Client: My target is subunit IIA of a PTS lactose/cellobiose transporter from Holdemania. The site is a helical surface mixing hydrophobic patches with charged residues.

Target sequence: MTAEQLEEICFQIITYAGEARSCFIEALRHAKDADKTKARALLAEGNQHLIEAEKVHMQLIQREANDEPVEIKMILMHAEDLMMSADTIHILIEELIPLL

Starting nanobody, numbered sequentially rather than by antibody convention: EVQLVESGGGLVQPGGSLRLSCAASGFKISRAWLSWVRQAPGKGLEWIGRISFLGRTYYNPSLKSLVTISRDNSKNTLYLQMNSLRAEDTATYYCARIPLGFAGYGYDDIGALDYWGQGTTVTVSS

Structure prediction before any mutation:
Amino acid sequence: MTAEQLEEICFQIITYAGEARSCFIEALRHAKDADKTKARALLAEGNQHLIEAEKVHMQLIQREANDEPVEIKMILMHAEDLMMSADTIHILIEELIPLL
Amino acid sequence: EVQLVESGGGLVQPGGSLRLSCAASGFKISRAWLSWVRQAPGKGLEWIGRISFLGRTYYNPSLKSLVTISRDNSKNTLYLQMNSLRAEDTATYYCARIPLGFAGYGYDDIGALDYWGQGTTVTVSS
Repeated sequence: MTAEQLEEICFQIITYAGEARSCFIEALRHAKDADKTKARALLAEGNQHLIEAEKVHMQLIQREANDEPVEIKMILMHAEDLMMSADTIHILIEELIPLL
Repeated sequence: EVQLVESGGGLVQPGGSLRLSCAASGFKISRAWLSWVRQAPGKGLEWIGRISFLGRTYYNPSLKSLVTISRDNSKNTLYLQMNSLRAEDTATYYCARIPLGFAGYGYDDIGALDYWGQGTTVTVSS
């Protein structure tokens, strides 16, 4: 894998995971304003973005499984932690919204 | 070389409208998260909003009814439309870039911004 190929994969993961995370946080903000319909729409939109991030991320998992080394860079670390952050926030906000 | 240049500031009467521009060079705005930030005289920085890689906009809740962020990827330019301006909207307005390593975390995190424009000053006269 070239450095340019890795950068593009990481950019796609960051794009979709970042959109997902932002959607989930905005969903909470709308739920706090008693607009649970908009909150649910944003949760669904965010989940679709997270699914896209996970599909792209699987490409890196498959390369390591095939003994093709992936160079660890800060941008890869950001992509990984942003996916985890987005997934964690999604779970938390799903639990919080019914309590509002 | 990364540059952000704001324009469109000036004197406007209360209740008026203004559109600010931020011309970017050295990178494509379609591959960046960009923010608008303002600083009133003698005050701290206040985050206005941002636009994501996919063009989704996010706003400071206290300002969301007064501002609209948009972009034109073909001109590599970010815009801030402001309406119903008040004296407290008098400030220097900056556009700034979120570095890729912080993209997706900060929805109002001014401290993560790496490149700032020089700012354009808006004065709302009473």

Consultant: All structures and binding changes here come from computation, not laboratory measurement.

Client: If the nanobody acquires Phe53→Ser and Tyr58→Val in CDR2, plus Leu100→His in CDR3, which way does binding move?

Consultant: Upward, as predicted, so this mutant becomes the best design so far. All three positions lose packing, but Ser53 hydrogen-bonds to target Thr15, binder Trp33 settles against target Phe11 and Thr15, and binder Arg50 pairs with target Glu19. No substitution can be credited alone.

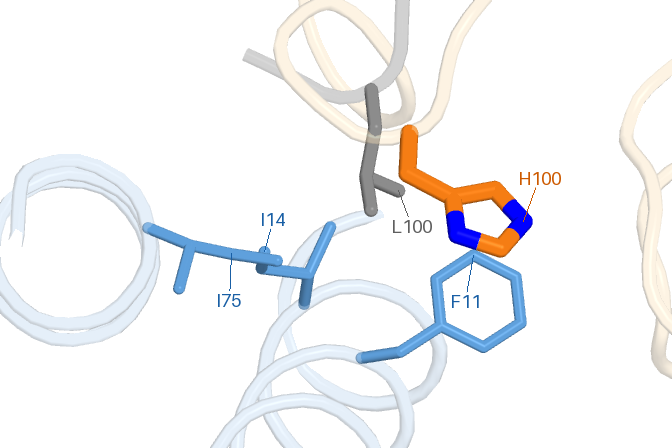
Leu100→His is shown with the old side chain gray, the new one orange, and target Phe11, Ile14 and Ile75 blue. Throughout, dashed lines are the polar contacts of just the one model drawn; the text counts only contacts that most of the models share.

Client: Weaker or stronger with Ser52→Arg, Arg56→Tyr and Tyr107→Arg?

Consultant: Weaker, by prediction, with no reliable pose. Removing Arg56's salt bridges to target Glu19, Glu26 and Glu45 may contribute, as may losing Ser52's hydrogen bond to that same Glu19.

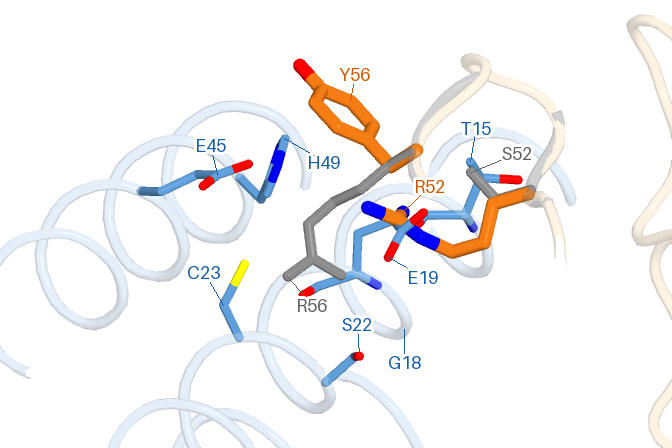
Arg56→Tyr and Ser52→Arg are laid onto the earlier pose beside target Glu19, Cys23 and Glu45.

Client: Does Val58→Tyr alone leave binding unchanged?

Consultant: No, predicted binding falls sharply. Valine only grazes target Ser22 and Glu26, and the mutant cannot be placed confidently. The starting design accommodates tyrosine, so its cost may depend on the surrounding residues.

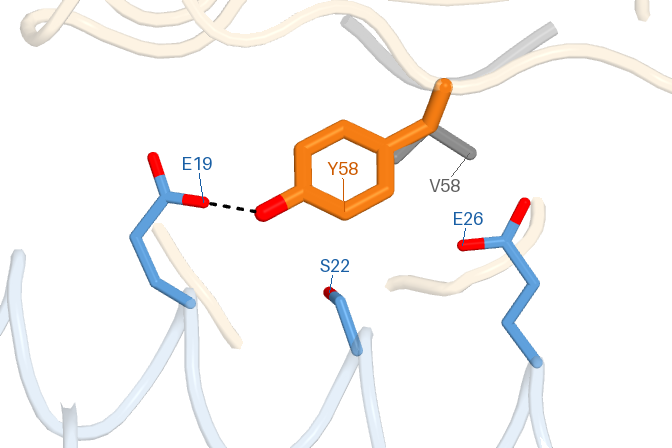
Val58→Tyr is shown with target Glu19, Ser22 and Glu26.

Client: Do Trp33→Asn, Arg56→Thr and His100→Tyr gain affinity?

Consultant: No, computed affinity drops greatly, and the pose is uncertain. The mutant gives up both Arg56's charge and the CDR1 tryptophan covering target Phe11, Thr15, Gly18 and Glu19; either could matter.

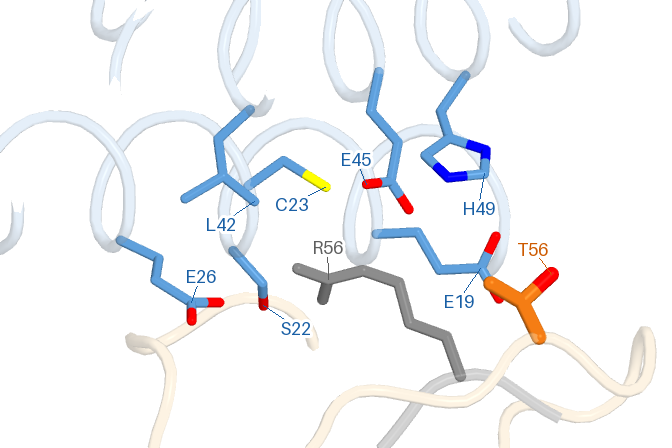
Arg56→Thr is shown with target Glu19, Glu26 and Glu45.

Client: Should I expect His100→Leu to leave binding intact, or change it?

Consultant: Expect a change for the better, and it carries forward. Histidine contacts only target Phe11, whereas leucine also reaches Ile14 and Ile75, apparently a better match for this hydrophobic patch.

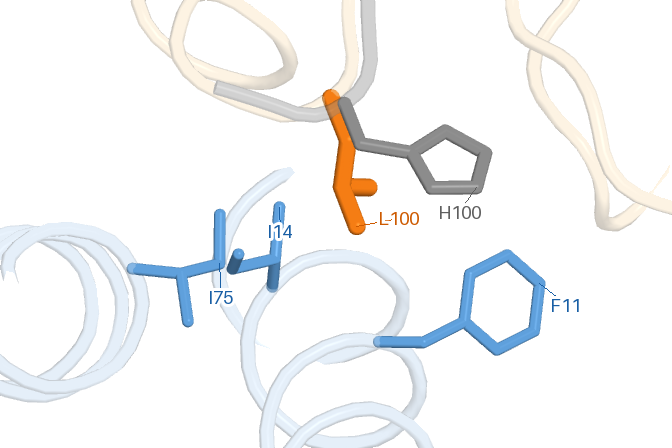
His100→Leu is shown with target Phe11, Ile14 and Ile75.

Client: Where would binding go with Arg56→His, Val58→Ser and Tyr105→Val?

Consultant: Downward, the prediction says. Histidine still touches target Glu19 but forms none of arginine's salt bridges, while Val105 loses tyrosine's packing against target His78 and Leu82.

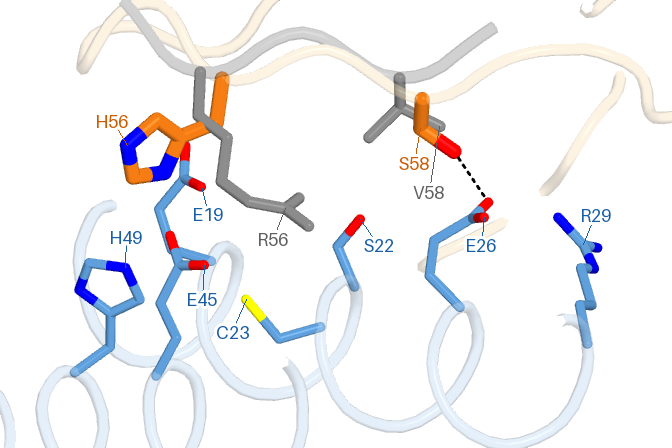
Arg56→His and Val58→Ser are shown with target Glu19, Ser22, Glu26 and Glu45.

Client: Weaker or stronger with Gly101→Leu in CDR3?

Consultant: Stronger, as modelled, so it stays. Glycine barely reaches the target; leucine rests against target Met74, Ile75 and His78, with a backbone hydrogen bond to the last. It probably buries nonpolar surface that glycine leaves open.

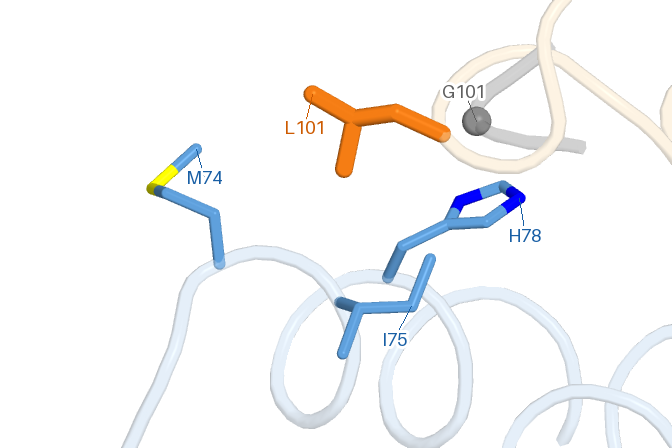
Gly101→Leu is shown with target Met74, Ile75 and His78.

Client: Do Ser53→Ala, Leu101→Tyr and Phe102→Tyr leave binding unchanged?

Consultant: No, predicted binding goes down. Tyr101 loses the packing on target Met74 and Ile75, a plausible cause. Ala53 trades a hydrogen bond to target Thr15 for contact with Phe11, and binder position 102 remains peripheral.

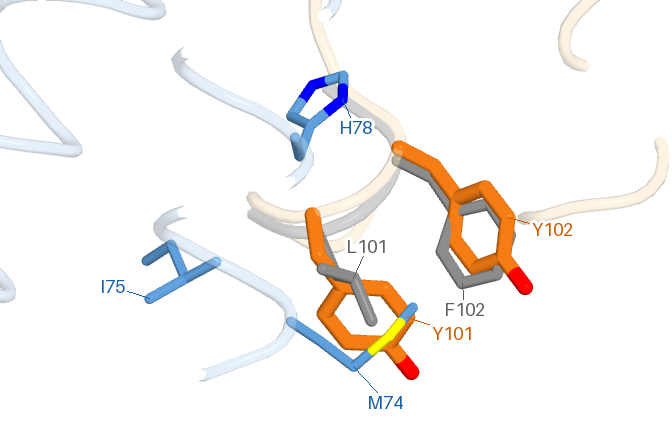
Leu101→Tyr and Phe102→Tyr are shown with target Met74, Ile75 and His78.

Client: Is Leu54→Phe with Val58→Tyr a gain-of-affinity pair?

Consultant: No, it reduces computed affinity. Phe54 exchanges target Tyr16 for His49, and Tyr58 hydrogen-bonds to target Ser22 while binder Arg50 loses its own bond there. Tyrosine's earlier result makes it the likelier culprit.

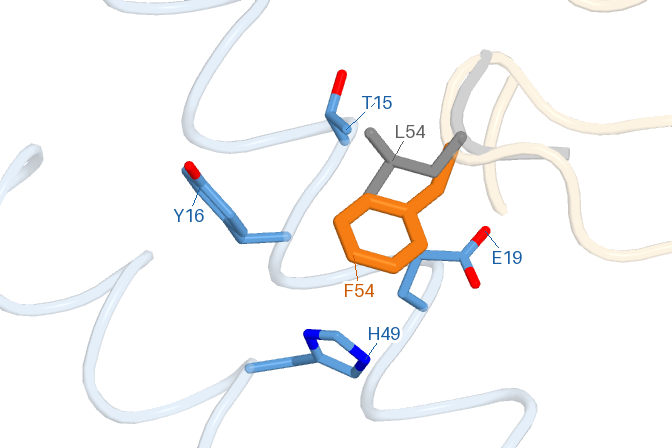
Leu54→Phe is shown with target Thr15, Tyr16, Glu19 and His49.

Client: Should Ser53→Ala with Leu54→Phe leave binding intact, or change it?

Consultant: Change it for the better, by prediction, and both join the best design so far. Both now touch target Phe11, and Phe54 retains leucine's contacts with target Thr15, Tyr16 and Glu19. The added packing may outweigh serine's lost hydrogen bond.

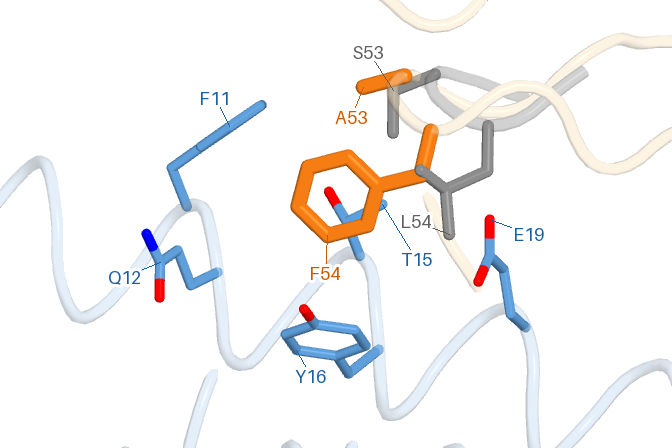
Leu54→Phe and Ser53→Ala are shown with target Phe11, Thr15, Tyr16 and Glu19.

Client: Suppose it acquires Arg50→Gly, Gly55→Ala and Tyr105→Val. Which way does binding move?

Consultant: Downward, as computed. Arg50's hydrogen bond to target Ser22 disappears, Ala55 makes no lasting contact, and Val105 merely brushes target His78 and Leu82, where tyrosine packs.

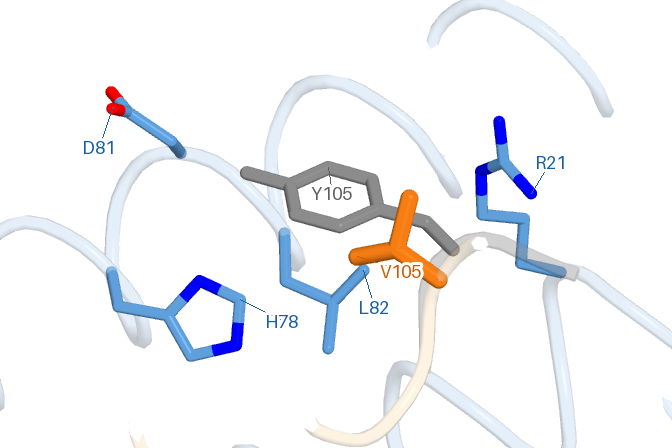
Tyr105→Val is shown with target Arg21, His78, Asp81 and Leu82.

Client: Weaker or stronger with Val58→Phe, Phe102→Ile and Tyr105→Asp?

Consultant: Stronger in the prediction, and all three are kept. Phe58 spreads across target Ser22, Ile25, Glu26 and Arg29, and binder Tyr59 and Pro61 also engage that arginine. Ile102 stays peripheral and Asp105 retains only target His78, so the contacts suggest Phe58, without isolating it.

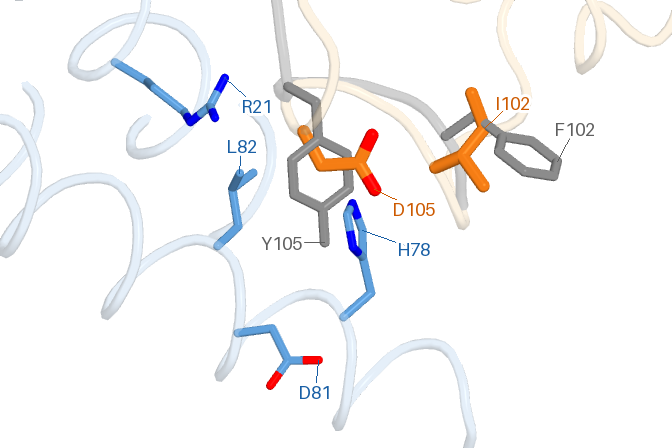
Tyr105→Asp and Phe102→Ile are shown with target Arg21, His78, Asp81 and Leu82.

Client: Is binding unchanged by Phe54→Leu, Phe58→Tyr and Ile102→Leu?

Consultant: No, modelled binding drops steeply. Leu54 loses target Phe11, Tyr58 holds only target Ser22, and Leu102 hardly makes contact. Thinner packing by CDR2 is a reasonable explanation.

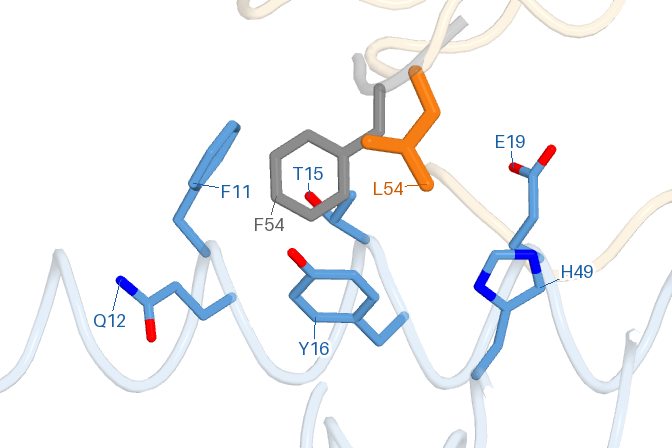
Phe54→Leu is shown with target Phe11, Thr15, Tyr16 and Glu19.

Client: Do Arg50→Leu, Phe58→Lys and Asp105→Leu raise affinity?

Consultant: No, predicted affinity is much lower. Lys58 replaces broad packing with a positive charge near target Arg29, probably causing repulsion. Leu50 cannot make arginine's hydrogen bond to target Ser22, while Leu105 still contacts target His78.

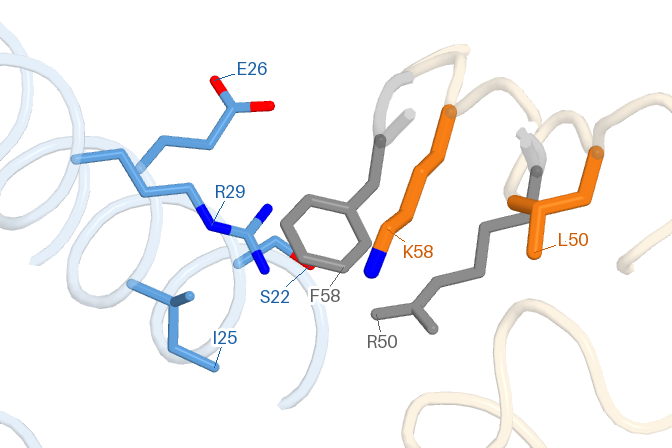
Phe58→Lys and Arg50→Leu are shown with target Ser22, Ile25, Glu26 and Arg29.

Client: Should I expect Ala103→Gln in CDR3 to preserve binding, or change it?

Consultant: Expect a large change for the worse. The backbone hydrogen bond to target His78 survives, and binder Gly104 and Tyr107 even gain contacts, so the contacts don't explain this result.

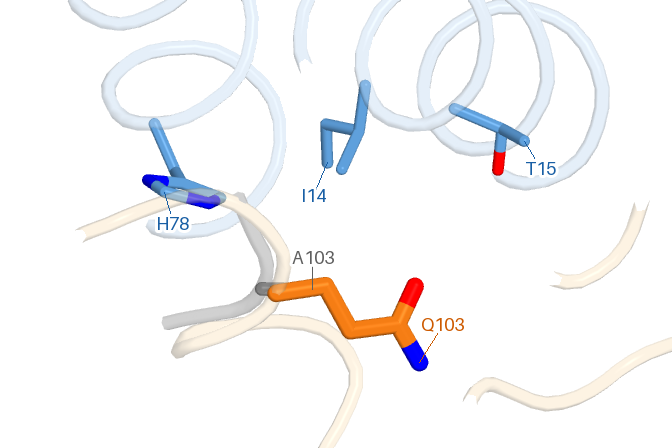
Ala103→Gln is shown with target Ile14, Thr15 and His78.

Client: Which direction would Tyr59→Arg in CDR2 move binding?

Consultant: Probably nowhere; predicted binding stays about flat, and tyrosine remains. Either residue hydrogen-bonds to target Arg29 through its backbone, which may explain the tolerance.

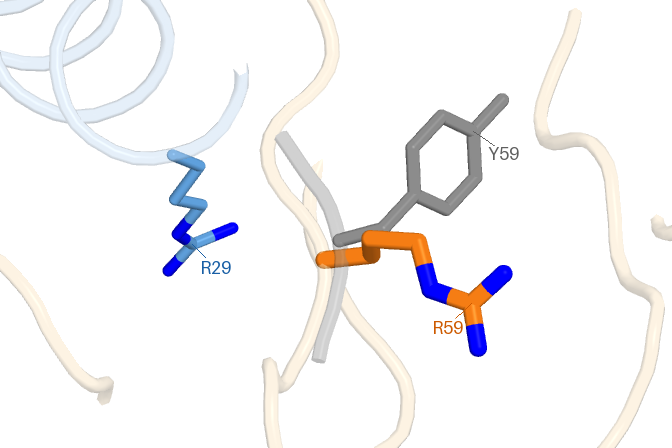
Tyr59→Arg is shown with target Arg29.

Client: Weaker or stronger with Phe54→Leu, Phe58→Tyr and Asp105→Tyr?

Consultant: Much weaker, as modelled. Tyr105 regains target Arg21 and Leu82, but Leu54 loses target Phe11, and Tyr58 loses target Ile25, Glu26 and Arg29. The recovered CDR3 contacts apparently cannot compensate.

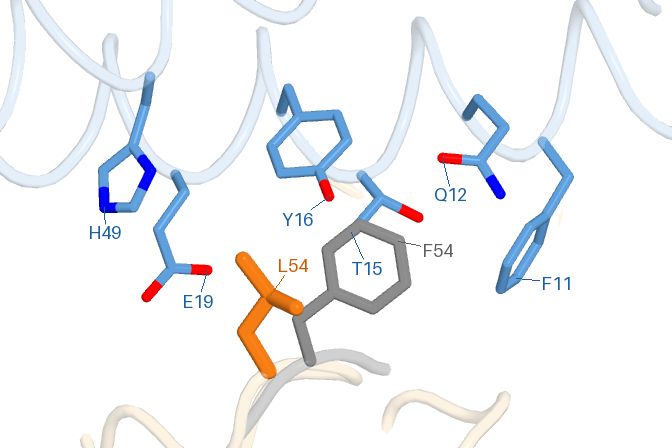
Phe54→Leu is shown with target Phe11, Thr15, Tyr16 and Glu19.

Client: Is Phe54→Val a gain-of-affinity substitution?

Consultant: No, it greatly reduces predicted affinity. Valine keeps target Glu19 but loses Phe11, Thr15 and Tyr16. As a lone substitution, it shows that position 54 matters, probably through the ring's reach.

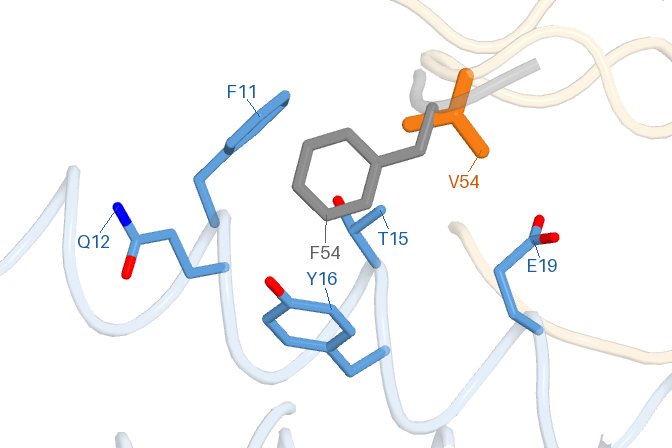
Phe54→Val is shown with target Phe11, Thr15, Tyr16 and Glu19.

Client: Which design comes out best overall?

Consultant: The mutant that adds Phe58, Ile102 and Asp105 to the retained Ala53, Phe54 and Leu101, with Leu100 as at the start. It is predicted to bind far better than the starting nanobody, in a confident pose.

Its sequence: EVQLVESGGGLVQPGGSLRLSCAASGFKISRAWLSWVRQAPGKGLEWIGRISAFGRTFYNPSLKSLVTISRDNSKNTLYLQMNSLRAEDTATYYCARIPLLIAGDGYDDIGALDYWGQGTTVTVSS

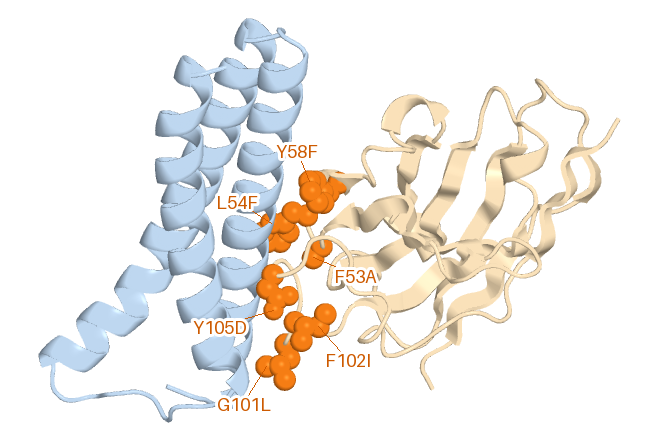
The final complex shows the target in pale blue and the binder in pale orange, with side chains differing from the start as orange spheres.

Client: What does this target want from a binder?

Consultant: The predictions favor hydrophobic packing in three areas: binder Phe54 and Leu100 around target Phe11, binder Leu101 on target Met74 and Ile75, and binder Phe58 along the target helix from Ser22 to Arg29. Single substitutions support Phe54, Leu100 and Leu101.

Grouped substitutions support Phe58, and also favor keeping binder Trp33 over target Thr15, Arg56's positive charge beside target Glu26 and Glu45, and Arg50's hydrogen bond to target Ser22. Binder position 59 tolerates arginine, and 105 need not be aromatic. The predictions argue against valine at 54, tyrosine or lysine at 58, histidine at 100, and glutamine in place of the small Ala103.